# Designing a minibinder for NirD

The target was NirD, the small subunit of nitrite reductase from Denitrificimonas caeni: MTEQQTWITVGQRSDLIDGAGVGAQVDSDQVALFYLKKHNQLFAVGNLCPFNDLNIIARGIIGDIKGEPVVASPLHKEHFSLRDGHCLEQPEVRLPVWQVRLEGDVLQVMRPATQATSTSF

The starting design was a 73-residue minibinder: MDEEIFRKALEEFMKVMGLKEEDVRSIDYKFVEFEGHNYDLFNFFFARKEANVEELSLFYSVVVRDGKLIGER

The predicted pose of the binder on its target:
């Protein structure tokens, strides 16, 4: 089944914290949102950590590894790219990547697009 | 849920978000044992302004390991 792509309002600009994660509950899914104010960057990845099945990525530690923005679970220490969701230590493991934007002051997310064979959520 | 641990988590939420206890709309709590440590996991769902009261979307997570906040001070 192909799902229709749509922007979902989850909050406002003022709900974001520079350099820290905020979670969003979207139906049965949880999304971890990260705002890096210095470069006006927003990232959104799935909140479920695949290594322990806990929804804790939003409380992860933001870092940079060789220019790649990453987040690490506080419980498991693996690093996930905020750009494409892959685990740096085990690249076959990947968080789903959501689109995220500020439309004025409105914070919105979009479910991962249905891509070829590599994206199935 | 341990009252002291809850108060630590609530204080961290309020400090980081710049919010008050009355801004919390609901709290999801989970206790987990993982690799020899005890974790208290809190999601504080909140609203800064008049939010959609029918659906609360945003939360801030606090993790307490063995009674101590982690990831933040």
């Amino acid at each position: 089944m192909t799902e229709q792509q749509t922007w979902i309002t989850v909050g406002q600009r003022s709900d974001l914290i520079d350099g820290a994660g905020v979670g969003a509950q979207v139906d049965s899914d949880q999304v971890a949102l990260f705002y890096l104010k210095k470069h006006n960057q927003l990232f959104a990845v799935g909140n479920l950590c695949p290594f322990n099945d806990l929804n804790i990525i939003a409380r992860g530690i933001i870092g940079d590894i060789k220019g790649e923005p990453v987040v690490a679970s506080p419980l498991h220490k693996e690093h996930f790219s905020l750009r494409d969701g892959h685990c740096l230590e085990q690249p076959e493991v990947r968080l789903p990547v959501w689109q995220v934007r500020l439309e004025g002051d409105v914070l919105q997310v979009m479910r991962p697009a249905t891509q070829a064979t590599s994206t199935s959520f | 849920m341990d009252e002291e641990i809850f108060r630590k988590a609530l204080e961290e939420f309020m400090k980081v978000m710049g919010l008050k206890e009355e801004d919390v709309r609901s709290i999801d709590y989970k206790f987990v044992e993982f690799e020899g440590h005890n974790y208290d996991l809190f999601n504080f769902f909140f609203a800064r302004k008049e939010a959609n009261v029918e659906e609360l979307s945003l939360f801030y997570s606090v993790v307490v390991r063995d009674g101590k906040l982690i990831g933040e001070r």

In the starting model, the binder's third strand paired with the target backbone at G23 and lay across target V10, V22 and A24. To one side were target S14, D15 and I17; elsewhere the binder met target loops carrying L54, I56, R59, P74 and L75.

All structures and binding outcomes here are computational estimates, and none was measured. Each variant was made from, and compared with, the best design so far, called the working design. Mutations always refer to the binder.

1. S57A+L58Y. Binder S57 touched target V10 and shared a backbone hydrogen bond with target Q25, while binder L58 sat among target V10, G11, D15, V22 and A24. The pair was computed to be strongly unfavorable and was dropped. Alanine kept only the backbone bond. Tyrosine hydrogen-bonded to the target G11 backbone but lost V22 and A24. A large polar ring may fit this mostly nonpolar spot poorly, though neither mutation was tested alone.

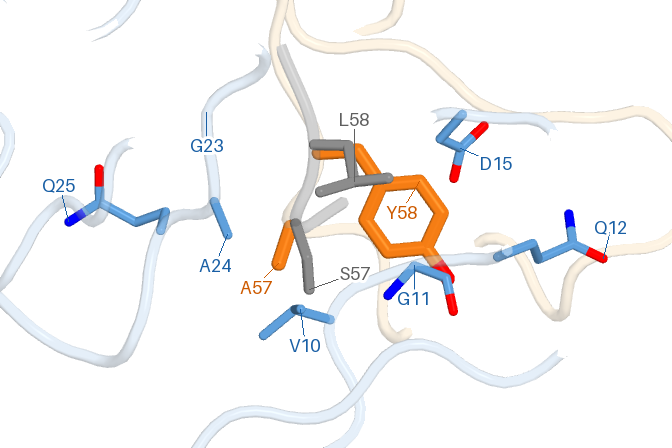
S57A+L58Y near target V10, G11, D15, A24 and Q25, with old side chains in gray, new ones in orange and target residues in blue. Throughout, dashed lines are the polar contacts of just the one model drawn; some don't hold up in repeat predictions, and the text doesn't count them.

2. S61L. On the third strand, binder S61 lay against target R59 and bonded to it through the backbone. Leucine here was computed to be favorable and entered the working design. It preserved the R59 contacts and also reached target I56, probably burying nonpolar surface that serine was too short to cover.

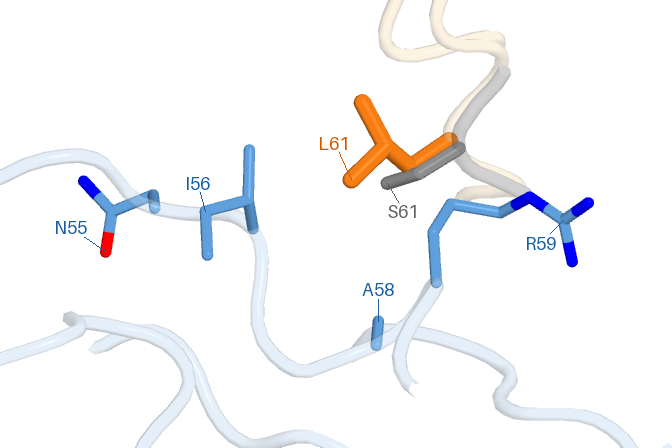
S61L beside target N55, I56, A58 and R59.

3. E55N. Binder E55, in a loop, had no steady contact with the target. Its replacement was computed to be neutral and was not kept. Asparagine found no lasting partner either, which may explain why removing the charge mattered so little.

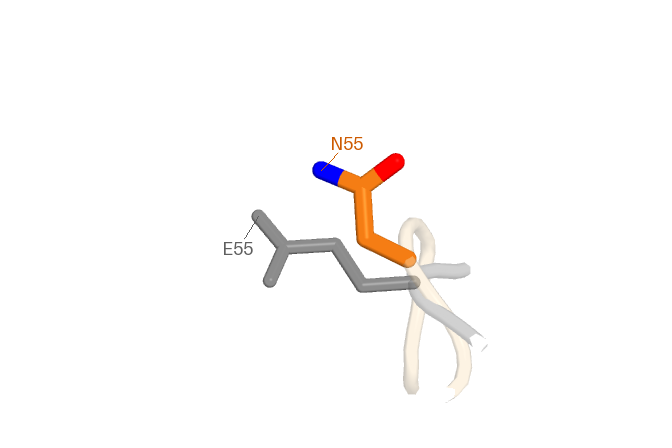
E55N, with no target residue close enough to be drawn.

4. F34S+R48Y+L61W+E72W. Binder F34 touched target N52 and L75, and binder R48 hydrogen-bonded to target S14 and formed a salt bridge with D15. Binder L61 covered target I56 and R59, while binder E72 only grazed R59. This combination was computed to be highly unfavorable and was discarded. The model could no longer place the binder reliably. Losing the salt bridge or crowding in tryptophans could have contributed, but no single cause can be picked out.

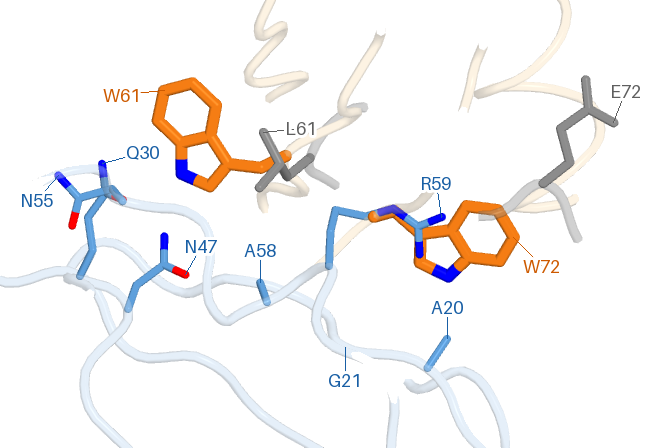
L61W and E72W, laid onto the earlier design's pose, near target A20, G21, N55, A58 and R59.

5. V24I+V32L+S57V+L61S. Binder V24 had no stable target partner, and binder V32 rested on target L54. Binder S57 met target V10 and Q25, and binder L61 met target I56 and R59. Together the mutations were computed to be strongly unfavorable, so the working design stood. No trustworthy binding pose emerged. A branched valine might strain the backbone pairing at 57, and serine would give up leucine's reach, but both explanations are guesses.

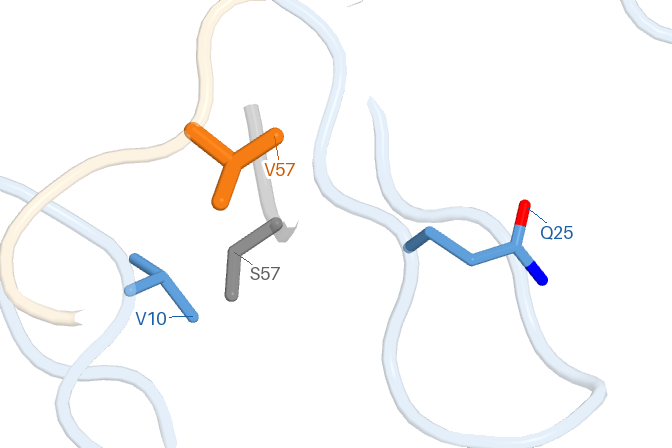
S57V, laid onto the earlier design's pose, beside target V10 and Q25.

6. E55N+G71N. Binder E55 was still without a steady partner, and binder G71, in a loop, just brushed target R59. The result was computed to be favorable, and both mutations were carried forward. Binder N71 hydrogen-bonded to the target R59 backbone and touched target I61, whereas binder N55 only skimmed target T9 and V10. Since E55N alone had been neutral, the gain probably came from N71, whose amide suits an exposed backbone.

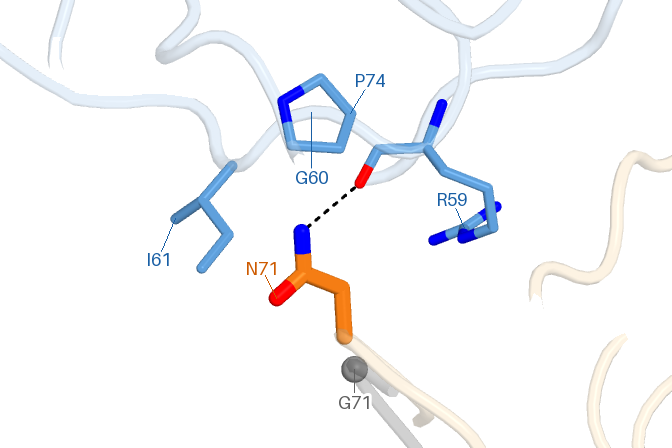
G71N with target R59, G60, I61 and P74.

7. A51I. The loop residue A51 of the binder made only glancing contact with target Q12. Isoleucine was computed to make no real difference and was left out. It did settle against Q12, but a nonpolar group probably gains little from resting on a polar side chain.

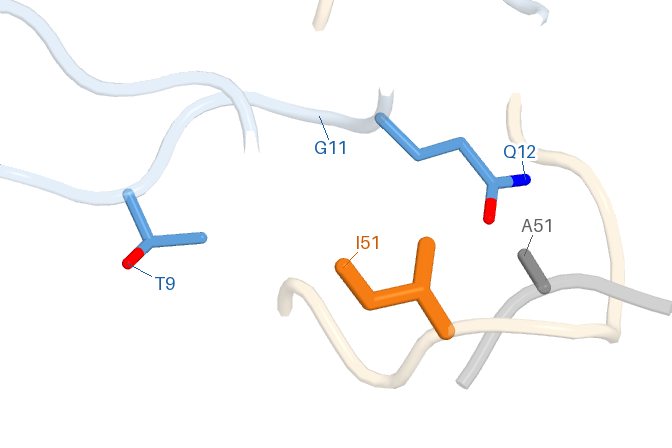
A51I near target T9, G11 and Q12.

8. Y39T+A51H. Binder Y39, on the second strand, leaned on target L75, and binder A51 grazed target Q12. Computed to be neutral, the pair was not adopted. Threonine nearly lost L75, although binder R65 and I70 now touched it. Histidine met target Q12 and hydrogen-bonded to S14, while binder R48 stopped resting against S14. These gains and losses may have cancelled.

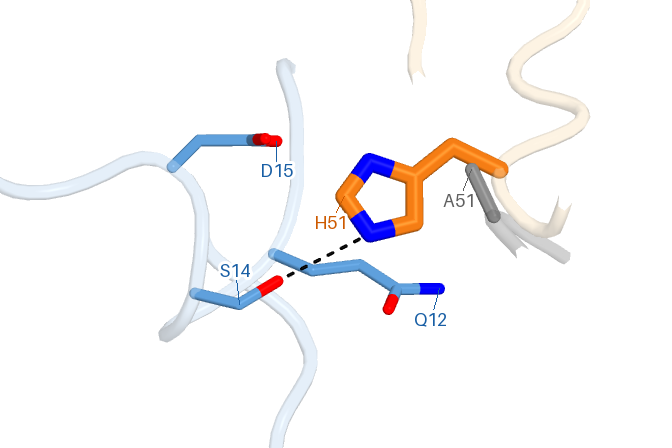
A51H beside target Q12, S14 and D15.

9. F34L. On the first strand, binder F34 spanned target N52, L75 and H76. The swap was computed to leave binding about the same, and phenylalanine stayed. Leucine touched only target N52, suggesting that the ring's reach to L75 and H76 contributed little.

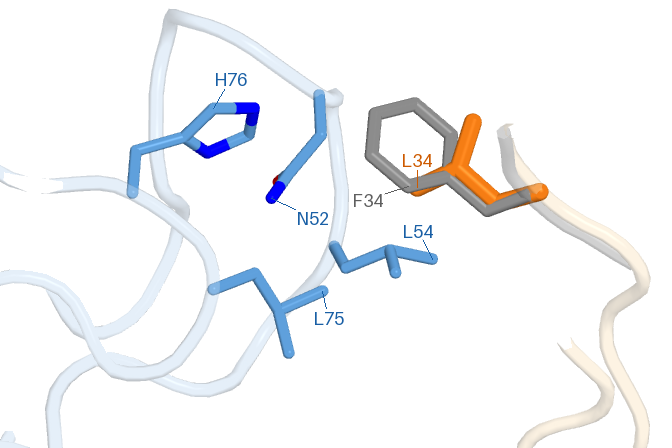
F34L with target N52, L54, L75 and H76.

10. L61S. Binder L61 lay against target I56 and R59. Going back to serine was computed to be unfavorable, and leucine was retained. Serine made a backbone hydrogen bond to target R59 but lost the side-chain packing. Together with variant 2, this points to a real predicted benefit from nonpolar contact here.

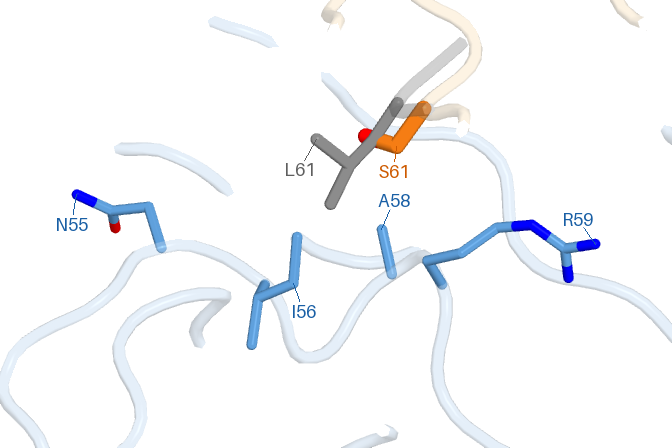
L61S beside target N55, I56, A58 and R59.

11. L41V+N71L. Binder L41, on the second strand, touched target I56, and binder N71 met target I61 and the R59 backbone. This variant was computed to be unfavorable and was set aside. The shorter valine lost steady contact. Binder L71 touched target I61 and P74 but could not replace the amide's hydrogen bond, and binder L61 picked up target A58. Either loss might have outweighed the added packing.

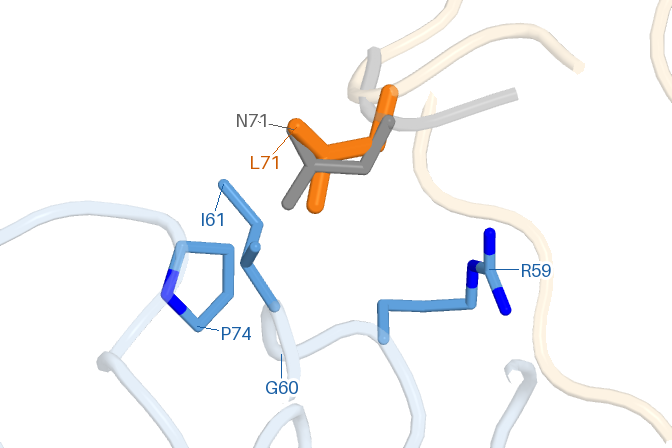
N71L among target R59, G60, I61 and P74.

12. F46W+S57G+V63I+R73Q. Binder F46 rested on target D15, binder S57 met target V10 and Q25, and binder V63 touched target R59. Binder R73 lay against target A20 and hydrogen-bonded to the D18 backbone. The set was computed to be favorable and became the working design. Tryptophan added a hydrogen bond to target D15, and isoleucine extended to target I56 and P74. Glycine kept the Q25 bond, and glutamine kept only A20. Binder N52 and V53 gained backbone bonds to target Q12, with V53 also touching G11, while binder R48 and L58 lost packing against target S14 and G11, respectively. Glycine may have let the loop settle closer, but the credit cannot be divided among the mutations.

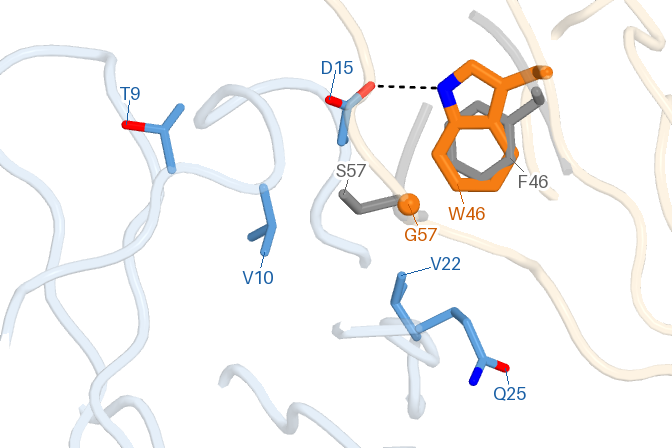
F46W and S57G near target T9, V10, D15, V22 and Q25.

13. Y60M. Binder Y60, on the third strand, touched target I17 and R59 and hydrogen-bonded to R59. Methionine was computed to be neutral and was not taken up. It made only faint contact with target I17, G21, V22 and R59, and binder L41 lost target I56. However, binder E12 formed a salt bridge with target R59 and binder I70 bonded to it through the backbone, possibly compensating.

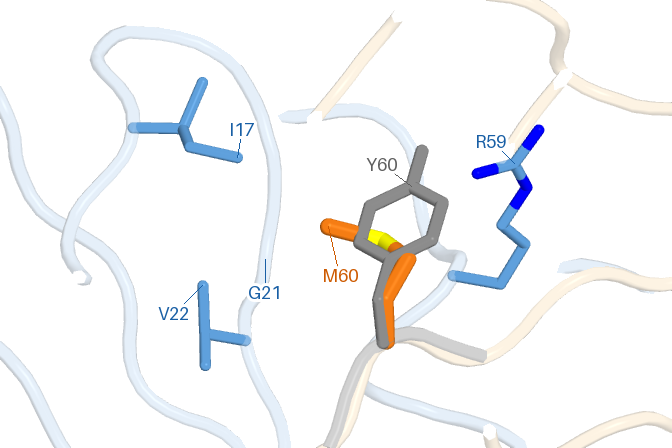
Y60M with target I17, G21, V22 and R59.

14. V16W+Y39I. Binder V16, in the helix, touched target I17, and binder Y39 touched target L75. No clear change was computed, so the working design stayed as it was. Both new side chains kept those partners, suggesting some tolerance for size. Elsewhere, binder Y60 lost its hydrogen bond to target R59, and binder N71 and Q73 lost target I61 and A20, respectively, without evident cost.

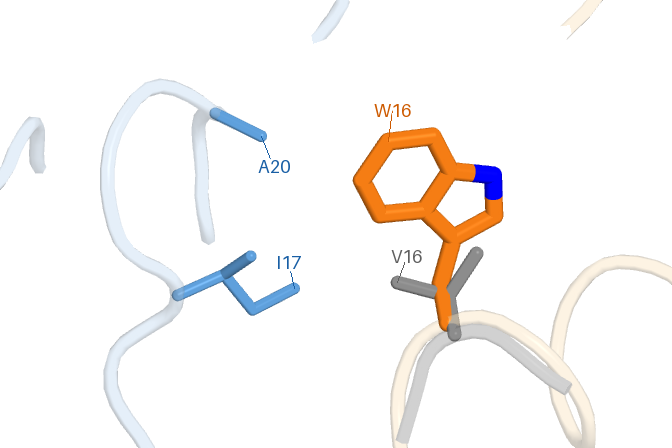
V16W near target I17 and A20.

15. F59T. Binder F59 paired its backbone with target G23 and spread its ring over target G23, A24, Q25 and Q30. Threonine was computed to be unfavorable and was rejected. The backbone bond survived, but the ring's contacts vanished. Binder L41, F45 and L58 also lost target I56, Q25 and V22, respectively, though L58 regained target G11. The ring probably both covered this surface and steadied its neighbors.

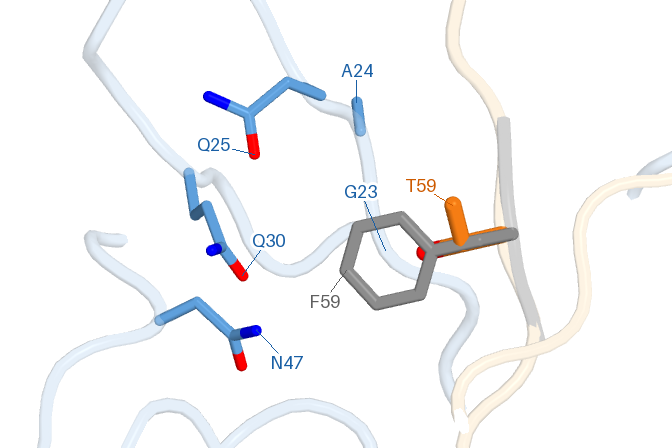
F59T beside target G23, A24, Q25 and Q30.

16. L56M. Binder L56, in a loop, touched target T9 and V10 and shared a backbone hydrogen bond with V10. The effect was computed to be neutral, and leucine remained. Methionine lost T9 but kept both interactions with V10, which may be the ones that count.

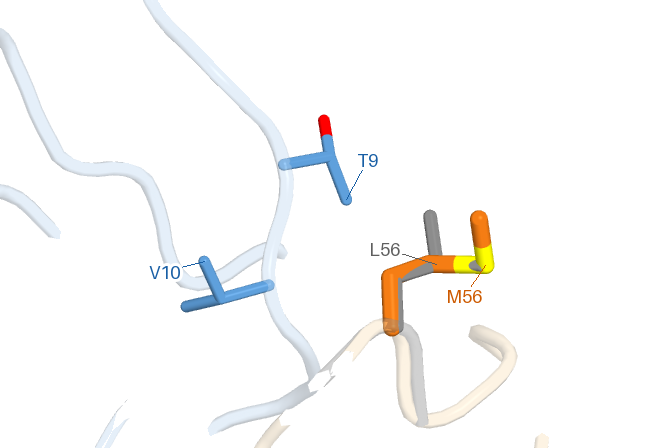
L56M next to target T9 and V10.

17. F34E+R48L+L61V+Q73M. Binder F34 touched target N52, L75 and H76, and binder R48 bonded to target S14 and D15. Binder L61 covered target I56 and R59, and binder Q73 met target A20. These mutations were computed to be unfavorable as a group and were dropped. Glutamate only grazed N52, leucine lost the salt bridge and all steady contact, valine kept only R59 packing, and methionine retained A20. The binder's 52–53 loop let go of target G11 and Q12, while new contacts appeared with target V22, V26 and D27. Losing I56 fits the earlier results at binder position 61, but any of these losses could have contributed.

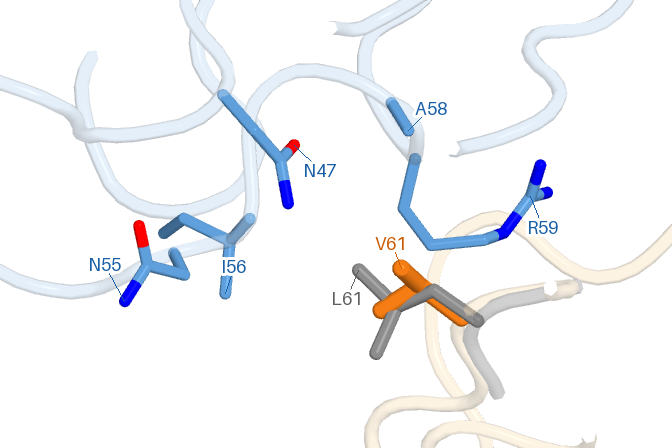
L61V near target N47, N55, I56, A58 and R59.

18. K30G+A51T. Binder K30, on the first strand, lightly touched target L54, and binder A51 did the same with target Q12. The outcome was computed to be neutral, and neither mutation was kept. Glycine had no steady contact. Threonine hydrogen-bonded to target Q12 while binder N52 lost its own bond there, perhaps an even trade.

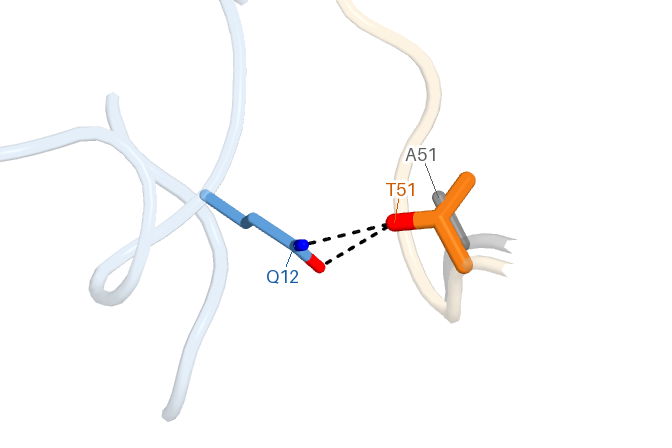
A51T beside target Q12.

The best design overall was variant 12, which carried F46W+E55N+S57G+S61L+V63I+G71N+R73Q. Its modelled interface was confident, and it was computed to be far more favorable than the start: MDEEIFRKALEEFMKVMGLKEEDVRSIDYKFVEFEGHNYDLFNFFWARKEANVENLGLFYLVIVRDGKLINEQ

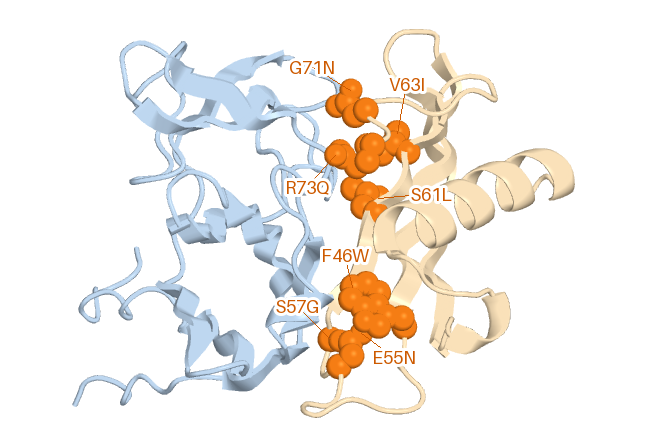
The final complex, with the target in pale blue, the binder in pale orange and side chains that differ from the start as orange spheres.

For this target, the predictions favored a binder strand paired with the target backbone and lined with substantial nonpolar side chains. The clearest cases were phenylalanine at binder 59, over target G23, A24, Q25 and Q30, and leucine at binder 61, reaching target I56 and R59. Asparagine at binder 71, bonding to the target R59 backbone, was also well supported.

Other features were tested only in combination. The favored design had binder L58 against target V10, V22 and A24, glycine at 57, and binder L41 and I63 on target I56. It met target D15 with a hydrogen bond from binder W46 and a salt bridge from binder R48.

The predictions argued against small polar residues at binder 59 and 61 and, less certainly, against tyrosine at 58, shortening L41, or removing the polar groups at 48 and 71. Some substitutions at binder 16, 30, 34, 39, 51, 55, 56 and 60 were tolerated, but extra contact with target Q12 from binder position 51 brought no predicted gain.